The target is a bacterial YafQ family toxin from a type II toxin-antitoxin system: MKKISRTNRFKKDYKLMMKRSKAIELLDKLIIKLFNEEKLEVKYKDHQLMGIYRDSRECHVEPDWLLIYRIENDELILERTGSHSDLFE

The starting binder is a nanobody (VHH): QVQLQESGGGLVQAGGSLRLSCAASERISNIWFMGWYRQAPGKEREFVATITSGGITYYADSVKGRFTISRDNAKNTVYLQMNSLKPEDTAVYYCAALAERGNTYIPYWGQGTQVTVSS

Predicted complex (target, then binder):
Amino acid sequence: MKKISRTNRFKKDYKLMMKRSKAIELLDKLIIKLFNEEKLEVKYKDHQLMGIYRDSRECHVEPDWLLIYRIENDELILERTGSHSDLFE
Amino acid sequence: QVQLQESGGGLVQAGGSLRLSCAASERISNIWFMGWYRQAPGKEREFVATITSGGITYYADSVKGRFTISRDNAKNTVYLQMNSLKPEDTAVYYCAALAERGNTYIPYWGQGTQVTVSS
């Protein structure tokens, strides 16, 4: 990838995960794997989202800890992170 | 702009060791990821190792157990200790830093240092 960008929502989400004492190194490791264009292991359950989010992908830092991202023109765009409840309720 | 300067490359026999250094123009504690990439002739640049601002390390499978990335915040320097070197490790090694500029992290690259492992 040529660069990484974060949405304002992602910045807030990231701080919230830190405040909840989540293992933030797991998220950072996943981000660098994506930046390096590594094929993700099956455990990350990486997949394209549907509907209005069809330009975005979801993967699992942990079973109930998600990263929502998209890739445009070699830019990794970090959109959201958090639990299913945080992101979809 | 982050400026990165590598050193410590050279010629070494298989089984030998080298220590690469990367000095940064900014405090490395302000940089999200620092790491090493390498490029052999005719191949794409490949990931070797990274260290986060929090001190967490991550390695490519091909170097696990042989290479160790570390940092010295006081010297603004990241190191790659390379042990049990193989001819397949022959490459130009580049230091990289993902530094924040506005809402974007941009990779800054060093000029590279040659590592040659002879059999």

The site has two parts. On the target's helical face, Ile31, Ile32 and Phe35 form a hydrophobic patch bordered by Glu25, Asp28, Lys29, Lys33 and Asn36. Next to it runs an N-terminal strand, Lys3 to Arg6, whose backbone pairs with the nanobody's CDR3. Numbering is sequential along each chain, with no antibody scheme applied. All structures and outcomes here are computed rather than measured, so real binding may differ.

## Mutant 1: Y58K+N103F

Y58K+N103F is predicted to bind far worse than the start. Binder Tyr58 in CDR2 normally lies against target Lys29, Ile32 and Lys33 and hydrogen-bonds to Lys33 and Glu38, while binder Asn103 in CDR3 bonds to target Arg6 and Lys11. The mutant cannot be placed reliably, so its contacts are unknown and neither swap can be singled out.

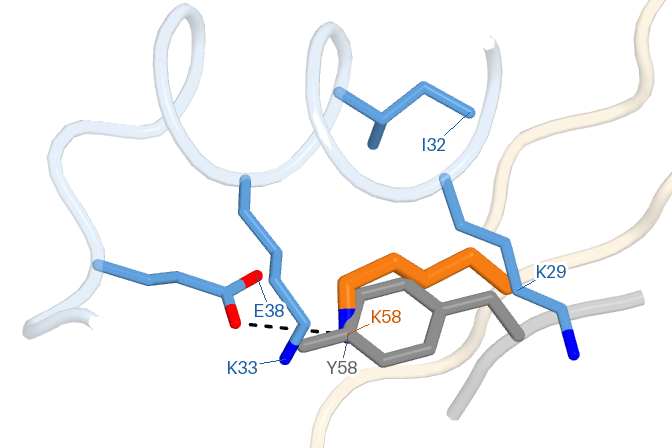
Y58K, with the old side chain gray, the new one orange, and target Lys29, Ile32, Lys33 and Glu38 blue. Dashes in these pictures mark polar contacts in a single prediction; the text counts only contacts that most of the models share.

## Mutant 2: Y105R

Y105R is predicted to destabilize the complex. This CDR3 position keeps its backbone hydrogen bond with target Ile4, but tyrosine's hydrogen bond and packing with target Arg6 give way to two positive charges close together. Repulsion may contribute, at least in this otherwise unaltered binder.

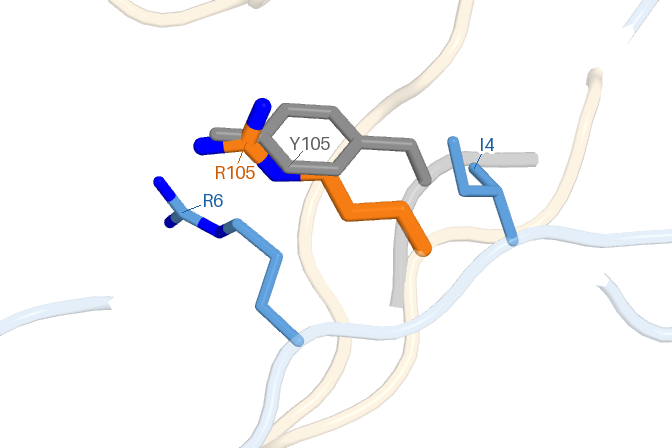
Y105R beside target Ile4 and Arg6.

## Mutant 3: Y58R+T104S

With Y58R+T104S, predicted binding is essentially unchanged. Binder Arg58 sits near the like charges of target Lys29 and Lys33, but packs against both and forms a salt bridge with Glu38, which may compensate. In CDR3, Ser104 trades threonine's contact with target Lys3 for a hydrogen bond to Ser5.

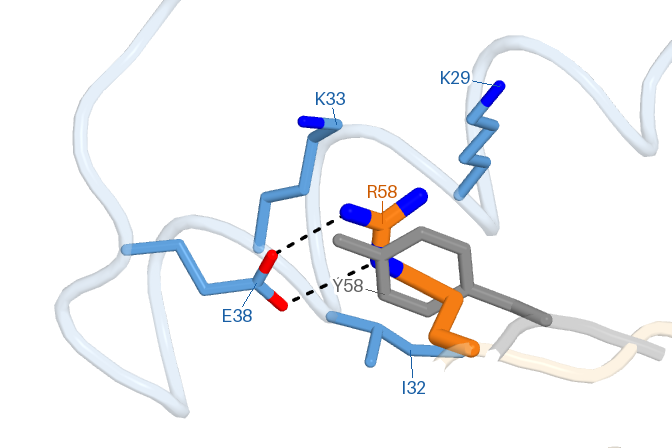
Y58R among target Lys29, Ile32, Lys33 and Glu38.

## Mutant 4: F33N+Y105R

F33N+Y105R leaves computed binding about level. Binder Phe33 in CDR1 covers target Asp28, Ile31 and Ile32, whereas asparagine only grazes Ile32. Binder Arg105 again sits near target Arg6, which now gains a hydrogen bond to the backbone of binder Gly102. The contacts do not readily explain why the pair fares better than Y105R alone.

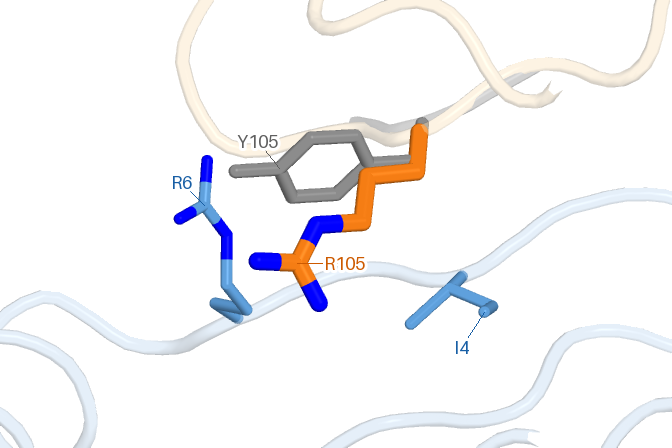
Y105R with target Ile4 and Arg6.

## Mutant 5: T104H

T104H brings no clear predicted gain or loss. Like serine, histidine gives up packing against target Lys3 and hydrogen-bonds to Ser5, while binder Pro107 picks up contact with Lys3. Position 104 seems to accept several polar side chains.

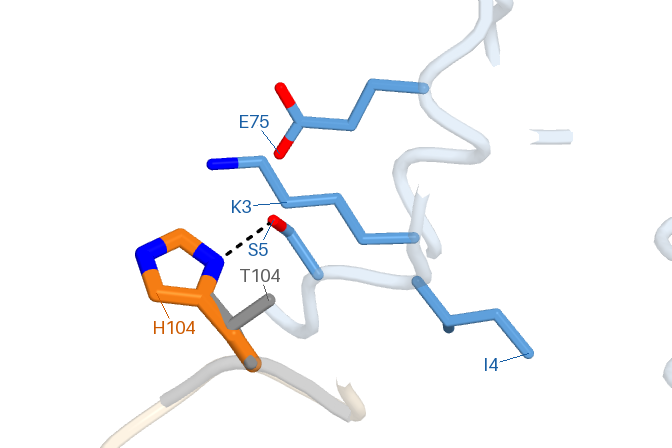
T104H near target Lys3, Ile4, Ser5 and Glu75.

## Mutant 6: F33L+L98W

Computed binding goes down with F33L+L98W. Binder Leu33 reaches only target Ile32, and Trp98 in CDR3 keeps leucine's contact with target Phe35 but loses Ile4. Binder Pro107 also comes off Phe35. Poorer coverage of the hydrophobic patch is a plausible cause, though either swap could be responsible.

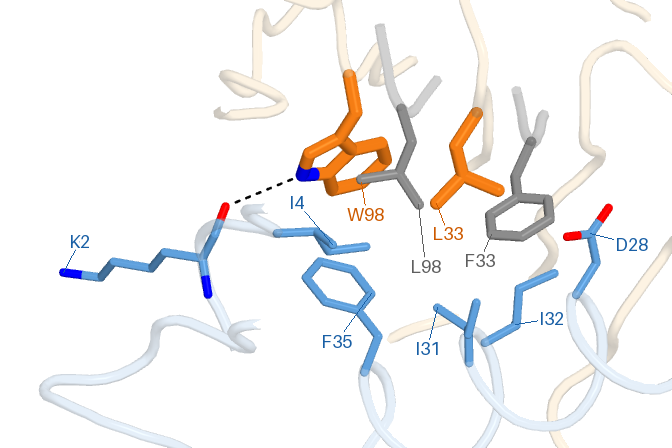
F33L+L98W with target Ile4, Asp28, Ile31, Ile32 and Phe35.

## Mutant 7: I56E

I56E is predicted to bind about as well as the running best, which is still the start. Glutamate at this CDR2 position rests against target Glu25, as isoleucine does. The like charges apparently cost little, perhaps because water screens them.

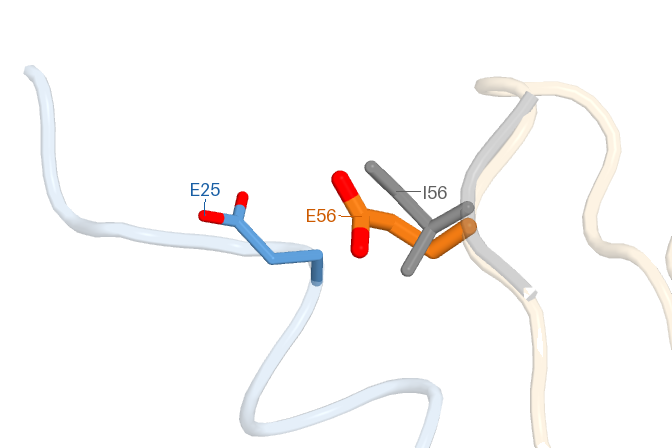
I56E next to target Glu25.

## Mutant 8: E100Y

Predicted binding is about the same with E100Y. Binder Glu100 in CDR3 forms a salt bridge with target Arg6, while tyrosine merely brushes target Lys11. The bridge seems to add little, as often happens when charged groups must shed water to pair.

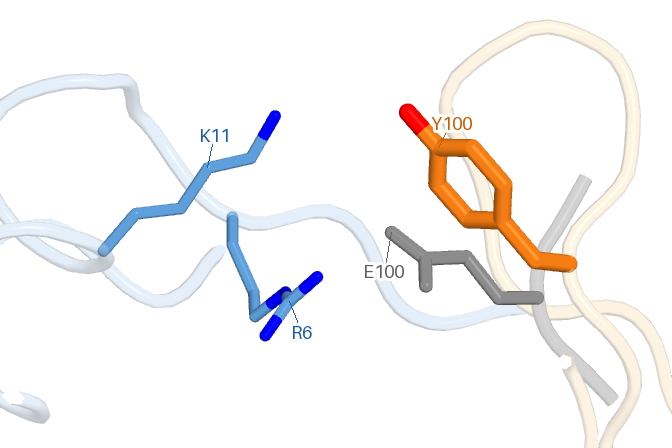
E100Y with target Arg6 and Lys11.

## Mutant 9: N103D+Y105M

N103D+Y105M makes little difference to computed binding. Both positions keep their backbone bonds to the target strand. Binder Asp103 turns the hydrogen bond with target Lys11 into a salt bridge, and Met105 lies against target Ile4 and Arg6 without tyrosine's hydrogen bond to Arg6. These changes may offset each other.

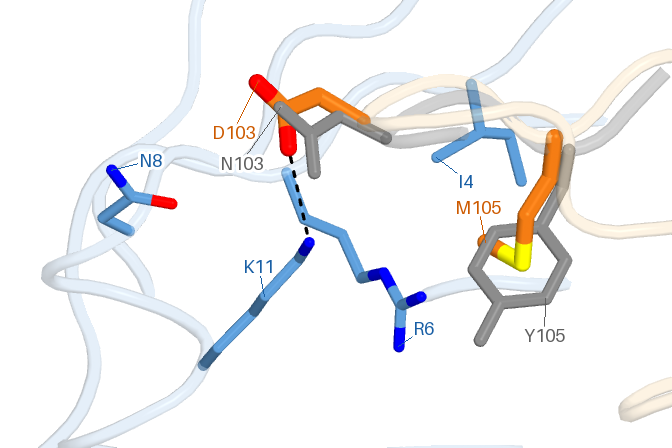
N103D+Y105M along target Ile4, Arg6, Asn8 and Lys11.

## Mutant 10: I56R+N103E

For I56R+N103E, predicted binding is roughly unchanged. Binder Arg56 stays on target Glu25 and adds a salt bridge to Asp28. Binder Glu103 loses asparagine's bonds to target Arg6 and Lys11 and finds no lasting partner. The effects could cancel, or both could be small.

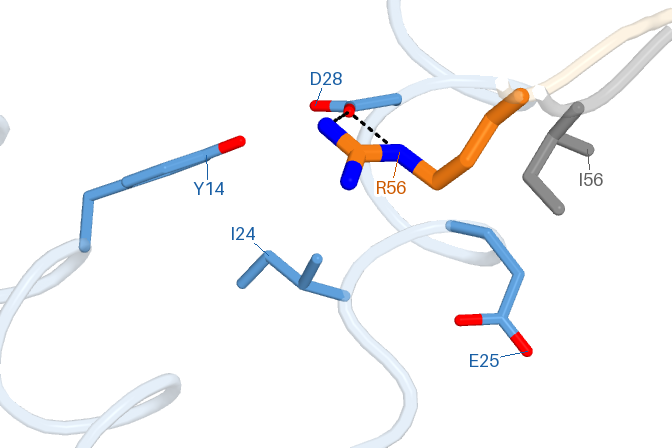
I56R near target Tyr14, Ile24, Glu25 and Asp28.

## Mutant 11: W32L+P107L

W32L+P107L gives a large predicted loss. Binder Trp32 in CDR1 spans target Asp28, Ile31 and Leu78, and the smaller leucine holds none of them. Binder Leu107 retains proline's contact with target Phe35 and makes a backbone hydrogen bond with Lys2. The missing indole ring looks the likelier cause, although the swaps are not separated.

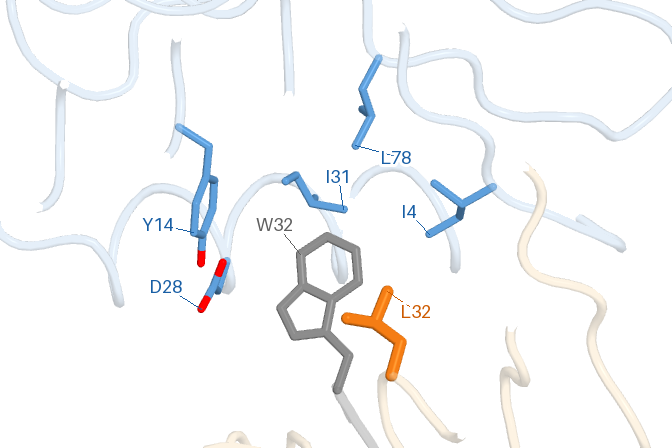
W32L facing target Ile4, Tyr14, Asp28, Ile31 and Leu78.

## Mutant 12: L98Y+N103S

L98Y+N103S is predicted to bind worse. Binder Ser103 preserves the bonds to target Arg6 and Lys11, so suspicion falls on Tyr98. As with tryptophan there, target Phe35 stays in contact, Ile4 is lost, and binder Pro107 leaves Phe35. A bulky ring may crowd this corner.

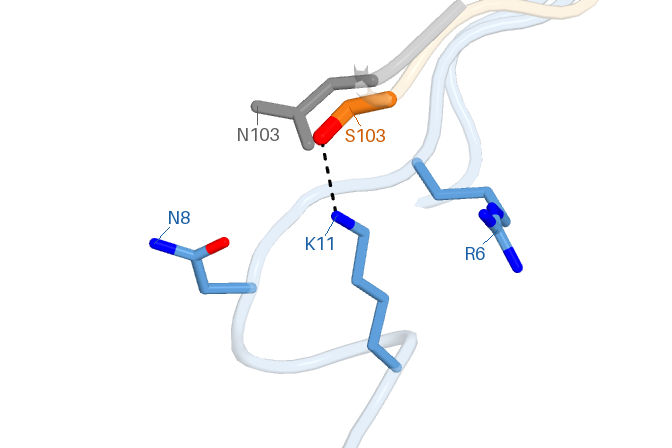
N103S beside target Arg6, Asn8 and Lys11.

## Mutant 13: Y58F+L98Y

Y58F+L98Y is predicted to destabilize the complex severely. Binder Tyr98 repeats the pattern just seen. Binder Phe58 still lies against target Lys29 and Ile32 but, lacking a hydroxyl, cannot hydrogen-bond to Lys33 or Glu38. The steeper drop than with L98Y+N103S suggests that a polar tip matters at position 58.

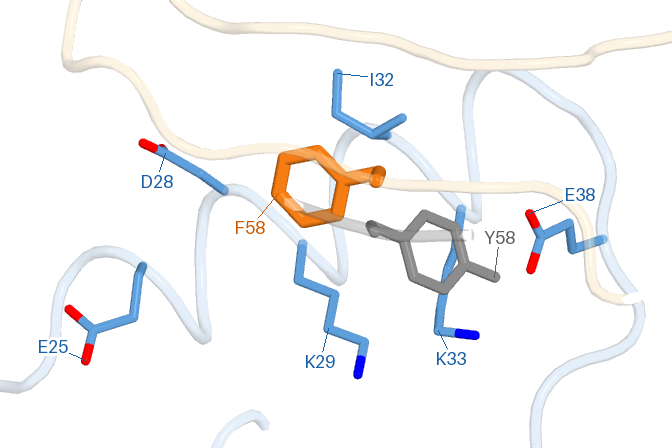
Y58F with target Lys29, Ile32, Lys33 and Glu38.

## Mutant 14: I56N+N103Q

Predicted binding is improved by I56N+N103Q, and both swaps carry forward in the new running best. Binder Asn56 touches target Glu25 much as isoleucine does, while Gln103 gives up the bonds to target Arg6 and Lys11 without a stable replacement. These contacts do not account for the gain.

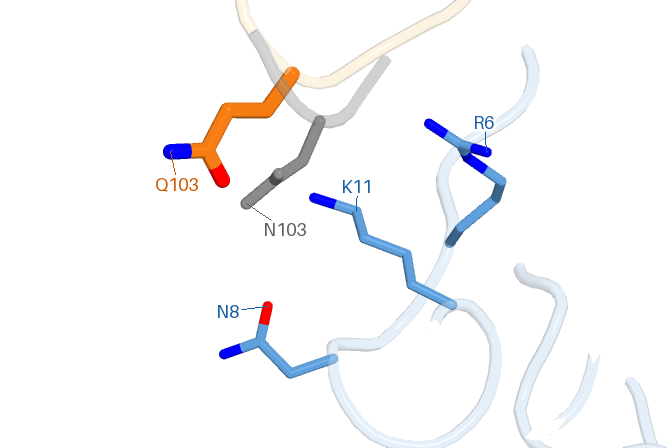
N103Q near target Arg6, Asn8 and Lys11.

## Mutant 15: W32L+N56Q

W32L+N56Q reduces predicted binding relative to the new running best. There, binder Trp32 rests on target Ile4 and Ile31, whereas leucine hardly reaches Ile4. Binder Gln56 keeps the contact with target Glu25, which again points to the smaller side chain at 32.

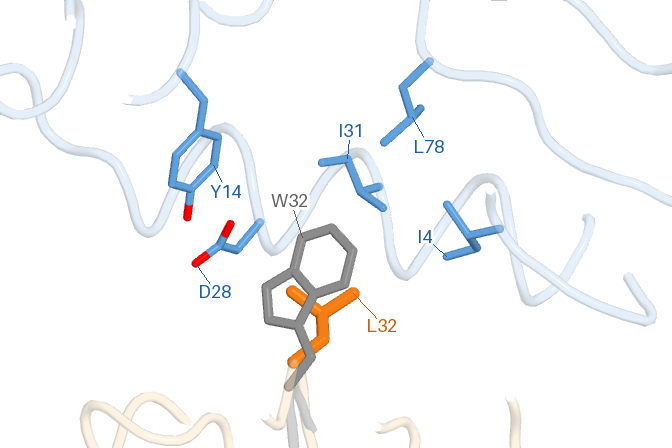
W32L with target Ile4, Tyr14, Asp28, Ile31 and Leu78.

## Mutant 16: L98V+I106Y

L98V+I106Y is predicted to stabilize the complex and becomes the running best. Binder Val98 keeps target Phe35 and releases Ile4, which binder Phe33 and Tyr105 now contact. Unlike the aromatic swaps at 98, valine leaves binder Pro107 on Phe35. Binder Tyr106 settles against target Lys3, where isoleucine only skims Lys2 and Lys3. Either swap, or both, could supply the gain.

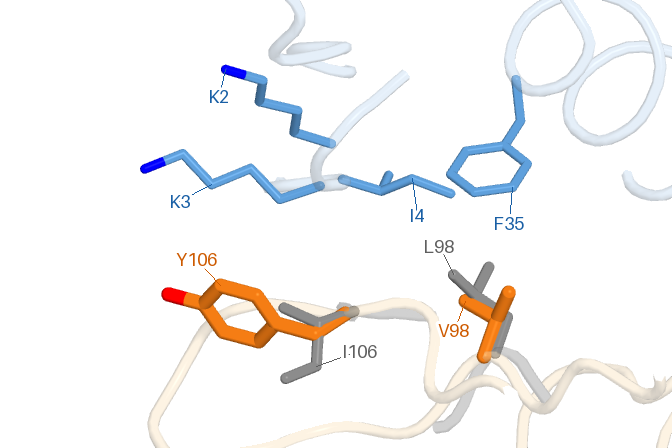
L98V+I106Y beside target Lys2, Lys3, Ile4 and Phe35.

## Mutant 17: E100L

Computed binding goes up with E100L, so it joins the running best. The salt bridge to target Arg6 disappears and leucine makes only glancing contact there, so direct contacts do not explain the result. Since tyrosine makes no clear difference in the starting binder, the benefit may depend on leucine's shape or on the altered CDR3 around it.

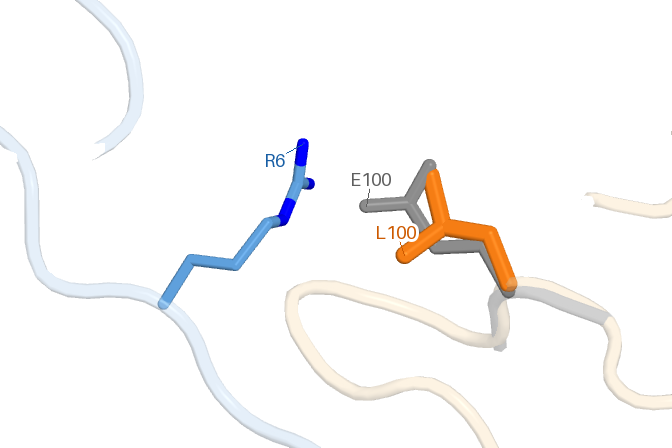
E100L next to target Arg6.

## Mutant 18: W32N+V98Y

W32N+V98Y is predicted to bind far worse. It removes the binder tryptophan that covers target Ile4, Asp28, Ile31 and Leu78, and puts a ring in place of the valine on target Phe35. No trustworthy binding geometry emerges, but the outcome agrees with earlier losses involving both positions.

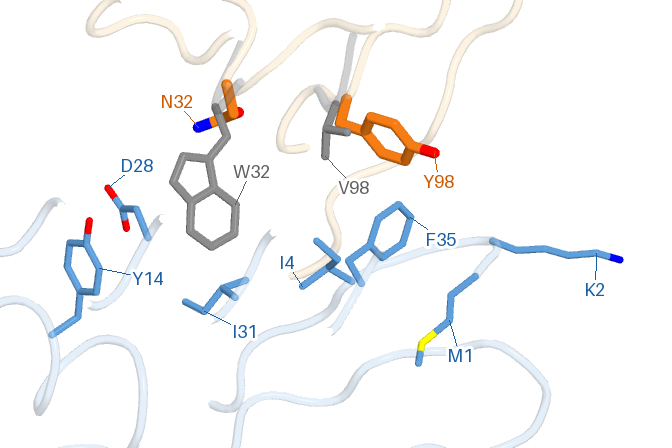
W32N+V98Y with target Ile4, Asp28, Ile31 and Phe35.

## Mutant 19: F33M+N56Y

Computed binding goes down sharply with F33M+N56Y. Binder Phe33 bridges target Ile4, Ile32 and Phe35, while methionine keeps only Ile32. Binder Tyr56 extends beyond target Glu25 onto Lys29 and Ile32, and binder Trp32 loses target Asp28. Given that F33N+Y105R is tolerated, either Phe33 may matter more alongside Val98 or Tyr56 may disturb the packing.

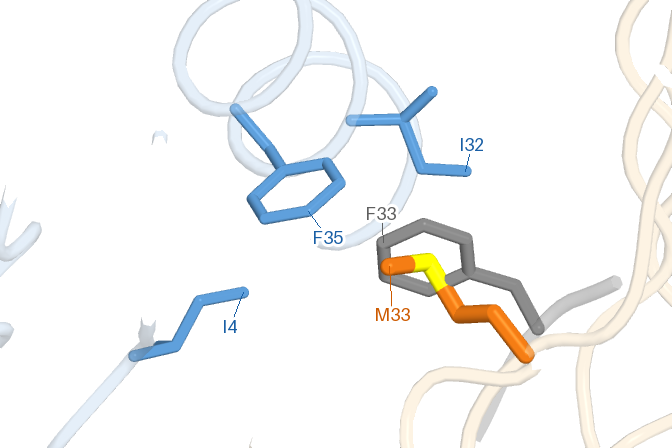
F33M facing target Ile4, Ile32 and Phe35.

## What the predictions favor

The overall best is mutant 17, which carries I56N+L98V+E100L+N103Q+I106Y and is predicted to bind far better than the start: QVQLQESGGGLVQAGGSLRLSCAASERISNIWFMGWYRQAPGKEREFVATITSGGNTYYADSVKGRFTISRDNAKNTVYLQMNSLKPEDTAVYYCAAVALRGQTYYPYWGQGTQVTVSS

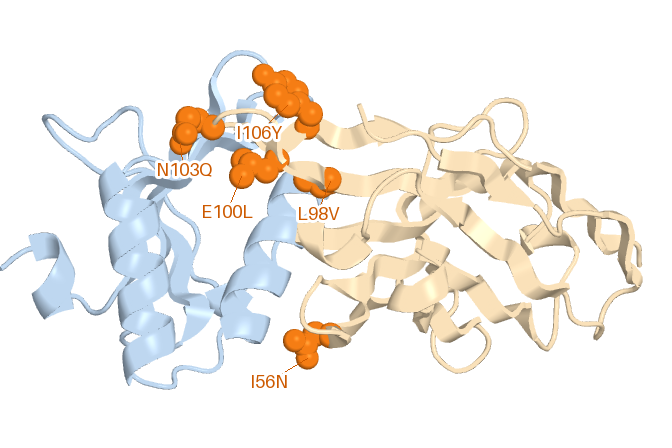
The final complex, with the target pale blue, the binder pale orange and side chains that differ from the start as orange spheres.

In this confidently modelled interface, binder Trp32 and Phe33 together cover target Ile4, Ile31, Ile32, Phe35 and Leu78, with binder Val98 and Pro107 also on Phe35. Binder Tyr58 hydrogen-bonds to target Lys33 and Glu38, and the unvaried framework residues Tyr37 and Phe47 meet target Asn36. In CDR3, Tyr105 pairs with the backbone of target Ile4, Thr104 and Tyr106 rest on target Lys3, and Gln103 now hydrogen-bonds to target Lys11.

The predictions favor a binder with a large aromatic at 32, phenylalanine at 33, a compact aliphatic residue at 98, and a side chain at 58 that both packs and offers a polar group to target Glu38. They also favor leucine at 100, tyrosine at 106, and an uncharged residue at 105 with its backbone pairing intact. Positions 56, 103 and 104 accept varied polar residues, with Asn56 plus Gln103 the preferred combination, and added salt bridges bring no clear predicted gain.

The swaps to avoid are those that shrink Trp32, put an aromatic at 98 or strip the polar tip from 58, and arginine at 105 is a risk. Most of these preferences come from paired swaps, so they are firmer for the combinations than for any one residue.